The binder covered a surface of the RNase H type-1 domain-containing protein from Brassica where an exposed strand edge ran alongside helices, with aromatic side chains on both faces of the sheet. All structures and outcomes described here were model predictions, not experimental results.

Target sequence: MPEETTLCNTDAAWNPSSREAGLGWIFSTHETSTFQGSQFQTHVQSAIAAEALAVRAALTHAIHLGVIKIWLRSDSLGLIRAIASVSKPKNLHGILLDIEALSSSFSFCCFSFTPRESNGLADSVAKASLCNMNPLGPGPRNDSFSALWKFS

Starting minibinder, 94 residues: EVLMRFRPNMSPEEVKRQVRLVLRRLYEEDPDLDLDVDLIYPDGTIKHSELDRGDDDDDFDDFFESDDFRSFLDAIPGSNDEDAVFWLDFRRRQ

Structure prediction before any mutation:
Amino acid sequence: MPEETTLCNTDAAWNPSSREAGLGWIFSTHETSTFQGSQFQTHVQSAIAAEALAVRAALTHAIHLGVIKIWLRSDSLGLIRAIASVSKPKNLHGILLDIEALSSSFSFCCFSFTPRESNGLADSVAKASLCNMNPLGPGPRNDSFSALWKFS
Amino acid sequence: EVLMRFRPNMSPEEVKRQVRLVLRRLYEEDPDLDLDVDLIYPDGTIKHSELDRGDDDDDFDDFFESDDFRSFLDAIPGSNDEDAVFWLDFRRRQ
Repeated sequence: MPEETTLCNTDAAWNPSSREAGLGWIFSTHETSTFQGSQFQTHVQSAIAAEALAVRAALTHAIHLGVIKIWLRSDSLGLIRAIASVSKPKNLHGILLDIEALSSSFSFCCFSFTPRESNGLADSVAKASLCNMNPLGPGPRNDSFSALWKFS
Repeated sequence: EVLMRFRPNMSPEEVKRQVRLVLRRLYEEDPDLDLDVDLIYPDGTIKHSELDRGDDDDDFDDFFESDDFRSFLDAIPGSNDEDAVFWLDFRRRQ
């Protein structure tokens, strides 16, 4: 692993009924340092789209923090394979192009699969983002809700 | 599965250095790892290759000296499109 590489784990929690997602990501350097981020997102069409949005948000945040070397891990093997695909799935096309463009900001950029058993912190952050938007309801209710958590 | 991104402004030496560091990390985690390798060009061309670690190949010289990898390295600085993206995809062989 390149020196001074930031490790990043991403995950998303997607509610198929409400089409809402909580996005979560964890940065670490030197094995112990951590920063994290999360974002609530509406109108998310699928679980893999939610995962792709989490990757995009994490890369955007990393660039803002001045990270230049990143190794990003996701528990979505389908997403990892889609990032390098020349024939990008139409439902992911814009998100994947954004990911590709953002990756140009890094001198080292690597994506890899990680088992869900190893991705628990990112999962917890993602779930908290989804649950905090509806603290008392049986699930998310406001399908037009948008900007309250907009800090990325 | 591990996916690496390369840009046309990267020197062949820097590409090799990054690949070697990634391979060392992967083999530290699984010393008996056998890998399928896809060399992915910006036009969508994919060269399928394999990486079999030899007993004394700590620097992965057989892979780096292979015709497919050397051709991939030569194509990176030859690209006229600064937005072109080259990918290297390491997959566990099942």

The binder's first strand lay along that edge, with E1, L3 and R5 making backbone hydrogen bonds to target F113, F111 and C109, respectively. On one side of this pairing, binder L3 and W87 rested against target I83, A84 and F111. On the other, V22 and its neighbours in the binder's first helix covered target W71 and F108. Each candidate carried one substitution and was compared with the reference, meaning the best design up to that point.

V22->Y appeared to impair predicted binding severely. In the binder's first helix, the small, branched valine had nestled against target W71 and F108. With tyrosine, the model could not place the binder with confidence, so there were no new contacts to interpret. A plausible inference was that the large ring did not fit between the helix and these aromatics. Valine was retained.

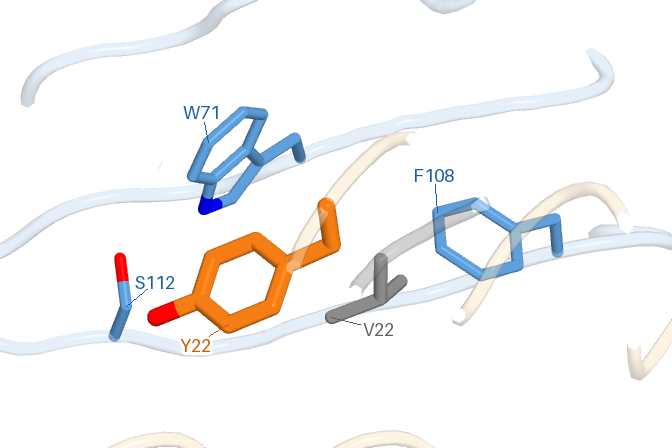
V22->Y near target W71, F108 and S112, with the old side chain in gray, the new one in orange and target residues in blue. Throughout, dashed lines are the polar contacts of just the one model drawn; the text goes by what most predictions agree on, which may be fewer bonds.

Against the target, the R5->V candidate was predicted to perform better than the reference. The arginine, on the first strand, had touched and hydrogen-bonded to target S103. Valine gave up those contacts and the backbone bond to target C109, packing against C109 instead, while binder R7 moved its hydrogen bond from the backbone of target S104 to that of E100. A compact hydrophobic residue that favors strands probably suited this spot better than a long, charged one. This candidate became the reference.

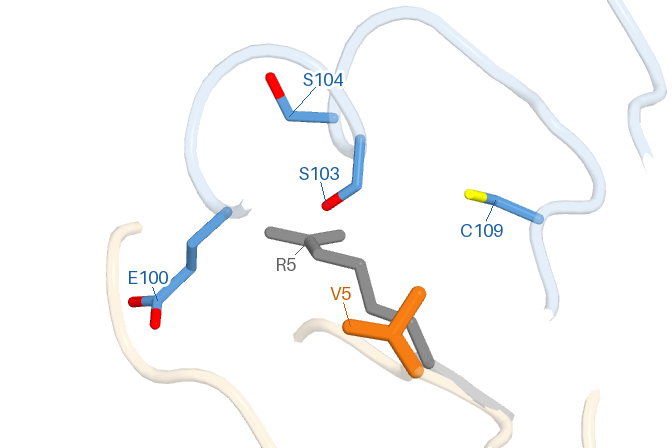
R5->V with target E100, S103, S104 and C109.

Per the model, binding after Q18->N moved downward from the reference. From the first helix, glutamine had reached the backbone of target S107 with a hydrogen bond while lying against F108. Asparagine, shorter by one methylene, still touched F108 but lost the bond, which suggested that reach mattered. A new contact between binder V2 and target C110 and the easing of a like-charge approach between binder R17 and target K69 did not make up the difference, and Q18 stayed.

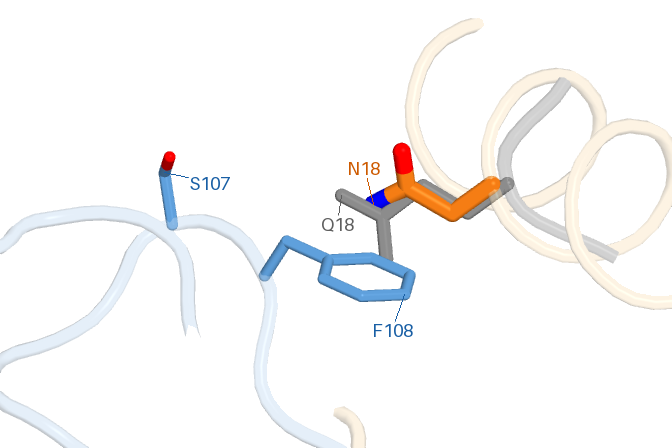
Q18->N beside target S107 and F108.

V85->I appeared inconsequential for predicted binding. This binder loop residue leaned on target E100 both before and after, and binder W87 also came into contact with E100. The site seemed to accept a slightly larger branched side chain without gaining from it, so the reference was unchanged.

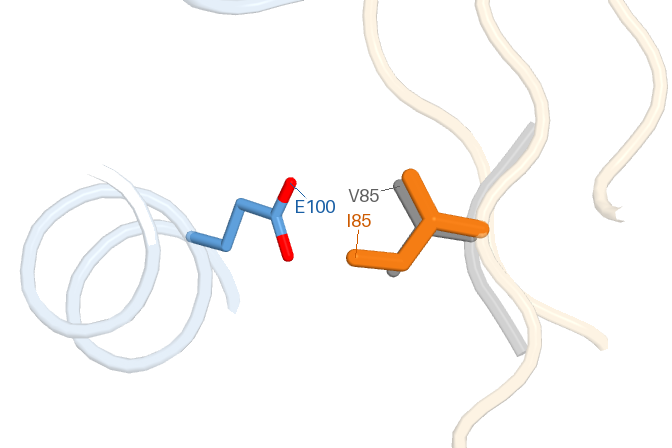
V85->I next to target E100.

L3->F appeared to weaken modelled binding sharply. In the reference, this first-strand leucine sat among target I80, I83, A84 and F111. Phenylalanine preserved the backbone bond to F111, but its side chain left I83 and F111 and lay against I80, R81 and A84. The rigid ring was probably too bulky for the hydrophobic recess between the target's helix and strand. The substitution was dropped.

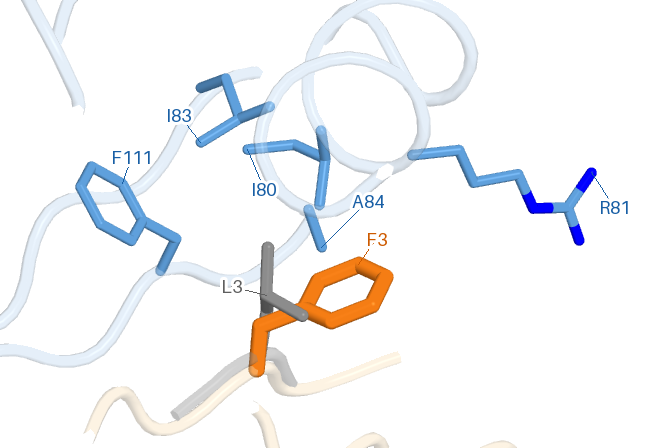
L3->F among target I80, R81, I83, A84 and F111.

The V85->M candidate performed worse against the target than the reference in the prediction. Methionine touched target E100 just as valine had, so the contacts did not explain the loss. Since isoleucine had been tolerated, this loop may have preferred a beta-branched residue to a long, flexible one. V85 was kept.

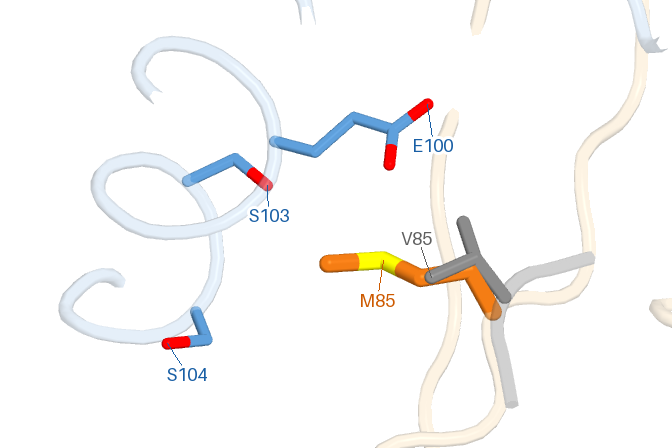
V85->M with target E100, S103 and S104.

With L3->A, computed target engagement was comparable to the reference. Alanine held the backbone bond to target F111 but surrendered leucine's packing against I80, I83, A84 and F111. Elsewhere, binder I46 met target V86 and binder W87 formed a hydrogen bond to target E100, which may have compensated. Underfilling this recess seemed much less costly than putting a ring there, although leucine remained in the reference.

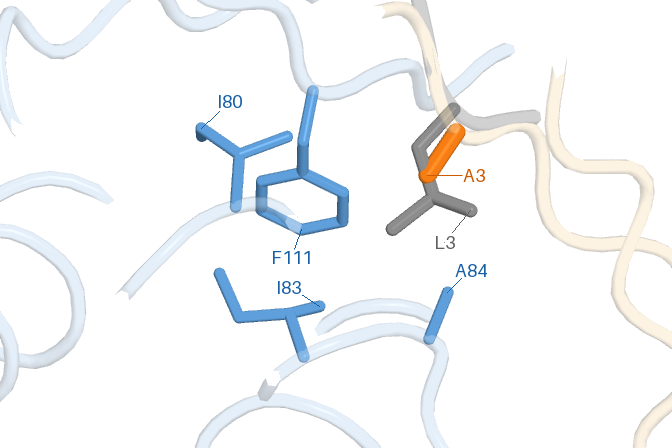
L3->A among target I80, I83, A84 and F111.

After M4->I, the model put binding below that of the reference. Both side chains, on the binder's first strand, only grazed target F108, C109 and C110, and neighbouring binder V5 even gained a backbone bond to C109. The contacts offered no clear reason for the decline. Methionine was left in place.

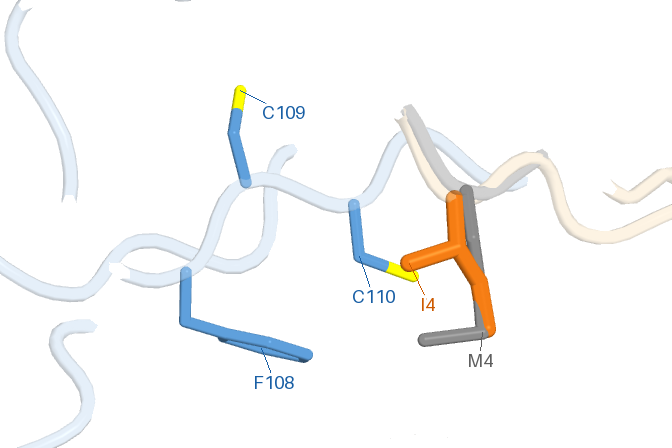
M4->I alongside target F108, C109 and C110.

L3->Y appeared detrimental to predicted binding and was not adopted. Like phenylalanine, tyrosine kept the backbone bond to target F111, lost the packing against I83 and F111, and settled on I80, R81 and A84. The penalty was smaller than with phenylalanine, but the shared shift, together with the tolerance for alanine, pointed to a limit on side-chain size or shape at this position.

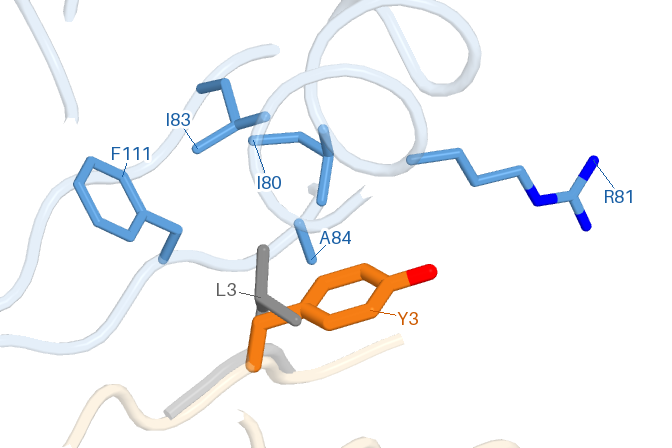
L3->Y among target I80, R81, I83, A84 and F111.

W87->F appeared to have no appreciable effect on modelled binding. Tryptophan, on the binder's fourth strand, had covered target I83, A84 and F111, whereas the smaller ring reached only I83 and A84. Binder V5 picked up contact with target F111 and a backbone bond to C109, while binder V85 parted from target E100. These exchanges seemed to balance, implying that the full indole was not required. The reference stood.

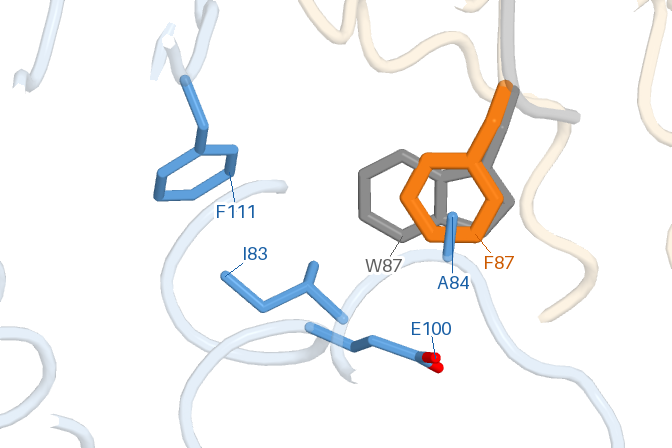
W87->F with target I83, A84, E100 and F111.

Against the target, the W87->Y candidate was computed to outperform the reference. Tyrosine rested on target I83 and A84 and added hydrogen bonds to the backbone of I83 and to E100. Binder V5 again gained packing with target F111 and the backbone bond to C109, but that had also happened with phenylalanine, without benefit. The hydroxyl was therefore the likely source of the gain, engaging polar groups at the rim of a hydrophobic patch. Y87 joined V5 in the new reference.

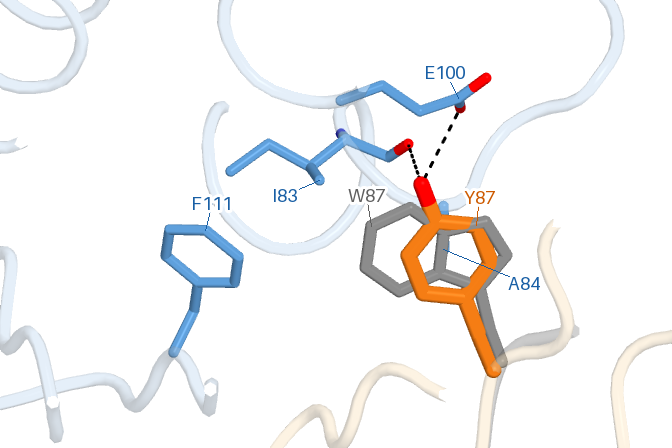
W87->Y with target I83, A84, E100 and F111.

R7->G left predicted engagement of the target about level with the reference. The loop arginine had hydrogen-bonded to the backbone of target E100 and lain against S104, which glycine scarcely reached. Meanwhile, binder L3, V5 and Y87 gained packing with target I80, S103 and E100, respectively. Either the arginine contributed little or these adjustments offset its removal. The substitution was not carried forward.

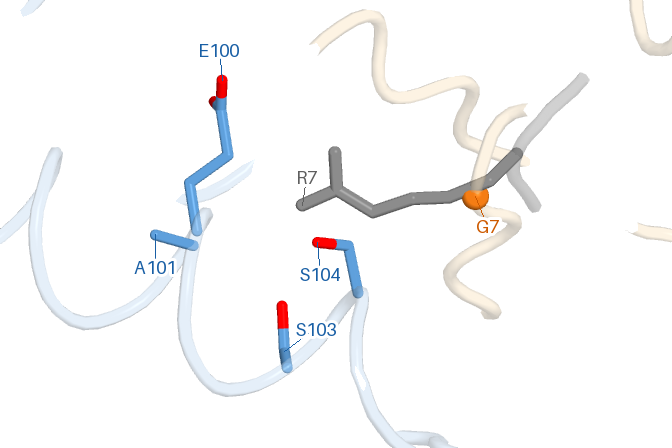
R7->G near target E100, A101, S103 and S104.

According to the model, E14->R moved binding neither up nor down. The glutamate, in the binder's first helix, had made no lasting contact with the target. Arginine extended to target S107, touching it and hydrogen-bonding to its backbone. Such a bond at the exposed margin may have only just repaid the cost of ordering a long side chain and displacing water. E14 remained.

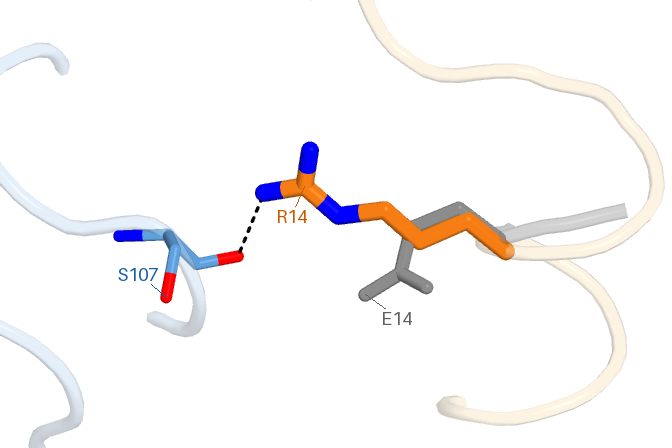
E14->R beside target S107.

E1->L appeared neutral for computed binding. The binder's N-terminal glutamate had touched target L77 and formed a salt bridge with R81. Leucine lost both interactions and kept only the backbone bond to target F113, while binder V2 gained contact with target C110. The salt bridge thus seemed dispensable, but leucine found no packing of its own to replace it, and the reference did not change.

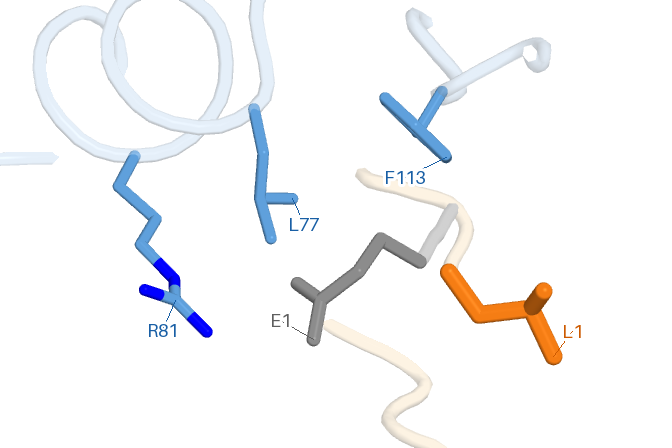
E1->L with target L77, R81 and F113.

D43->E appeared to make no difference to predicted binding. The aspartate, in a binder loop, had merely brushed target V86, and glutamate made no persistent target contact. Lengthening a peripheral side chain while preserving its charge presumably altered little at the interface. Aspartate was kept.

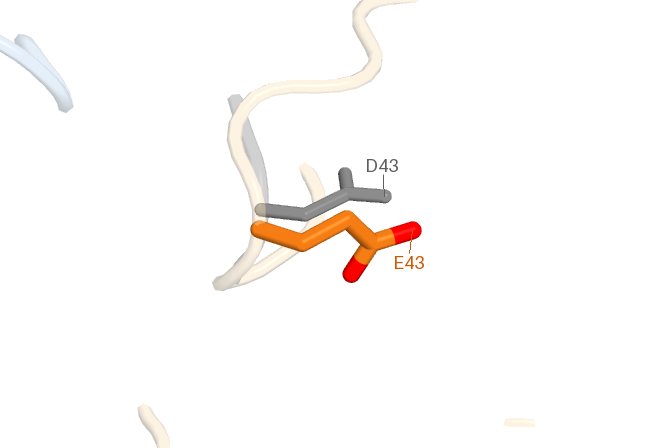
D43->E on the binder, with no target residue near enough to be drawn.

The E1->M candidate was predicted to do better against the target than the reference. Methionine gave up the salt bridge to target R81 but lay across L77, I80 and R81, with the backbone bond to F113 intact. Leucine had also removed the charge, without benefit, so the gain probably came from the longer, unbranched side chain reaching along the target helix. The new reference carried this methionine together with V5 and Y87.

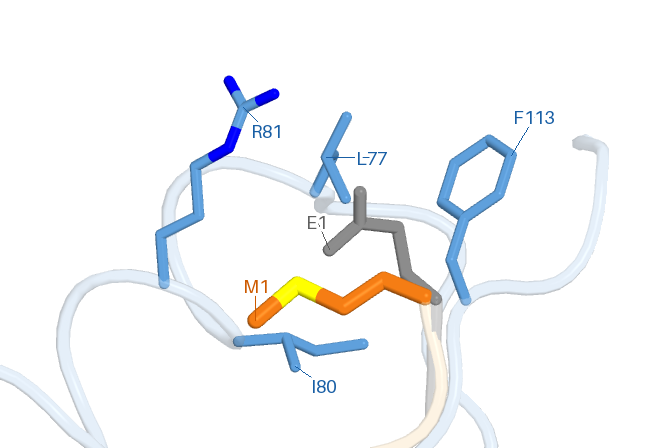
E1->M with target L77, I80, R81 and F113.

The modelled effect of D59->S on target engagement was negligible. Neither aspartate nor serine at this binder loop position made steady contact with the target, so removing the negative charge probably had little bearing on the interface. The reference was retained.

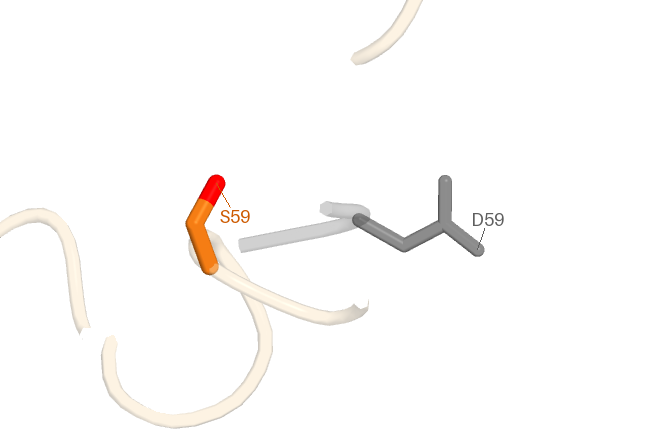
D59->S with the old binder laid onto the new pose and no target residue near enough to be drawn.

Per the model, E14->R, now made on the reference carrying E1->M, shifted binding in neither direction. Where glutamate had no stable partner, arginine again touched target S107 and bonded to its backbone. Binder R17 also ceased to sit close to the like-charged target K69. As before, extra contact at this margin seemed to be worth little, and the substitution was left out.

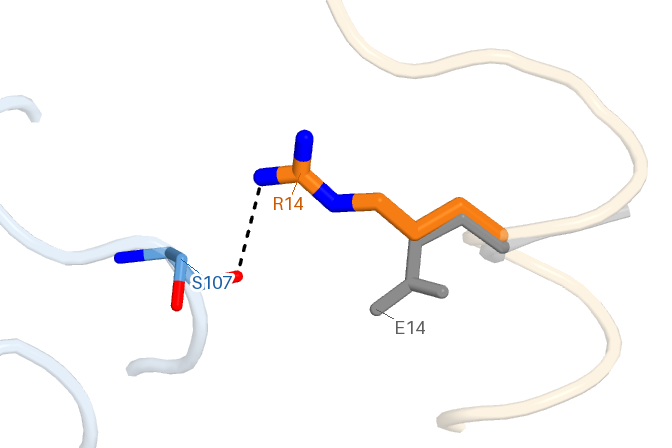
E14->R in the binder carrying E1->M, beside target S107.

The best design overall was E1->M/R5->V/W87->Y, which had a confidently modelled interface and was predicted to bind far better than the starting design.

Final sequence: MVLMVFRPNMSPEEVKRQVRLVLRRLYEEDPDLDLDVDLIYPDGTIKHSELDRGDDDDDFDDFFESDDFRSFLDAIPGSNDEDAVFYLDFRRRQ

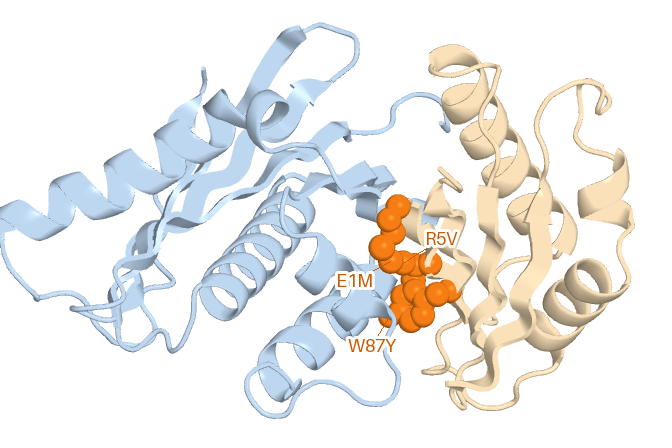
The whole final complex, with the target in pale blue, the binder in pale orange and the side chains of E1->M/R5->V/W87->Y as orange spheres.

Taken together, the predictions favored a binder that paired its backbone with target C109, F111 and F113 and backed that pairing with well-fitted hydrophobic side chains. On the binder, that meant a flexible methionine at position 1 to span target L77, I80 and R81, a non-aromatic residue such as leucine or alanine at position 3, and a compact valine at position 5 against target C109 and F111. Position 87 did best with tyrosine, whose ring covered target I83 and A84 while its hydroxyl could reach the I83 backbone and E100. In the binder's first helix, the predictions favored keeping a small valine at position 22 against target W71 and F108, and a glutamine at position 18, long enough to meet the target S107 backbone.

They argued against aromatic rings at binder position 3, tyrosine at 22, a shortened amide at 18 and, for less evident reasons, isoleucine at 4 and methionine at 85. The substitutions tried at peripheral positions 7, 14, 43 and 59 made little difference. Predicted binding to this target depended mainly on side chains beside the paired strands having the size and reach to match its surface.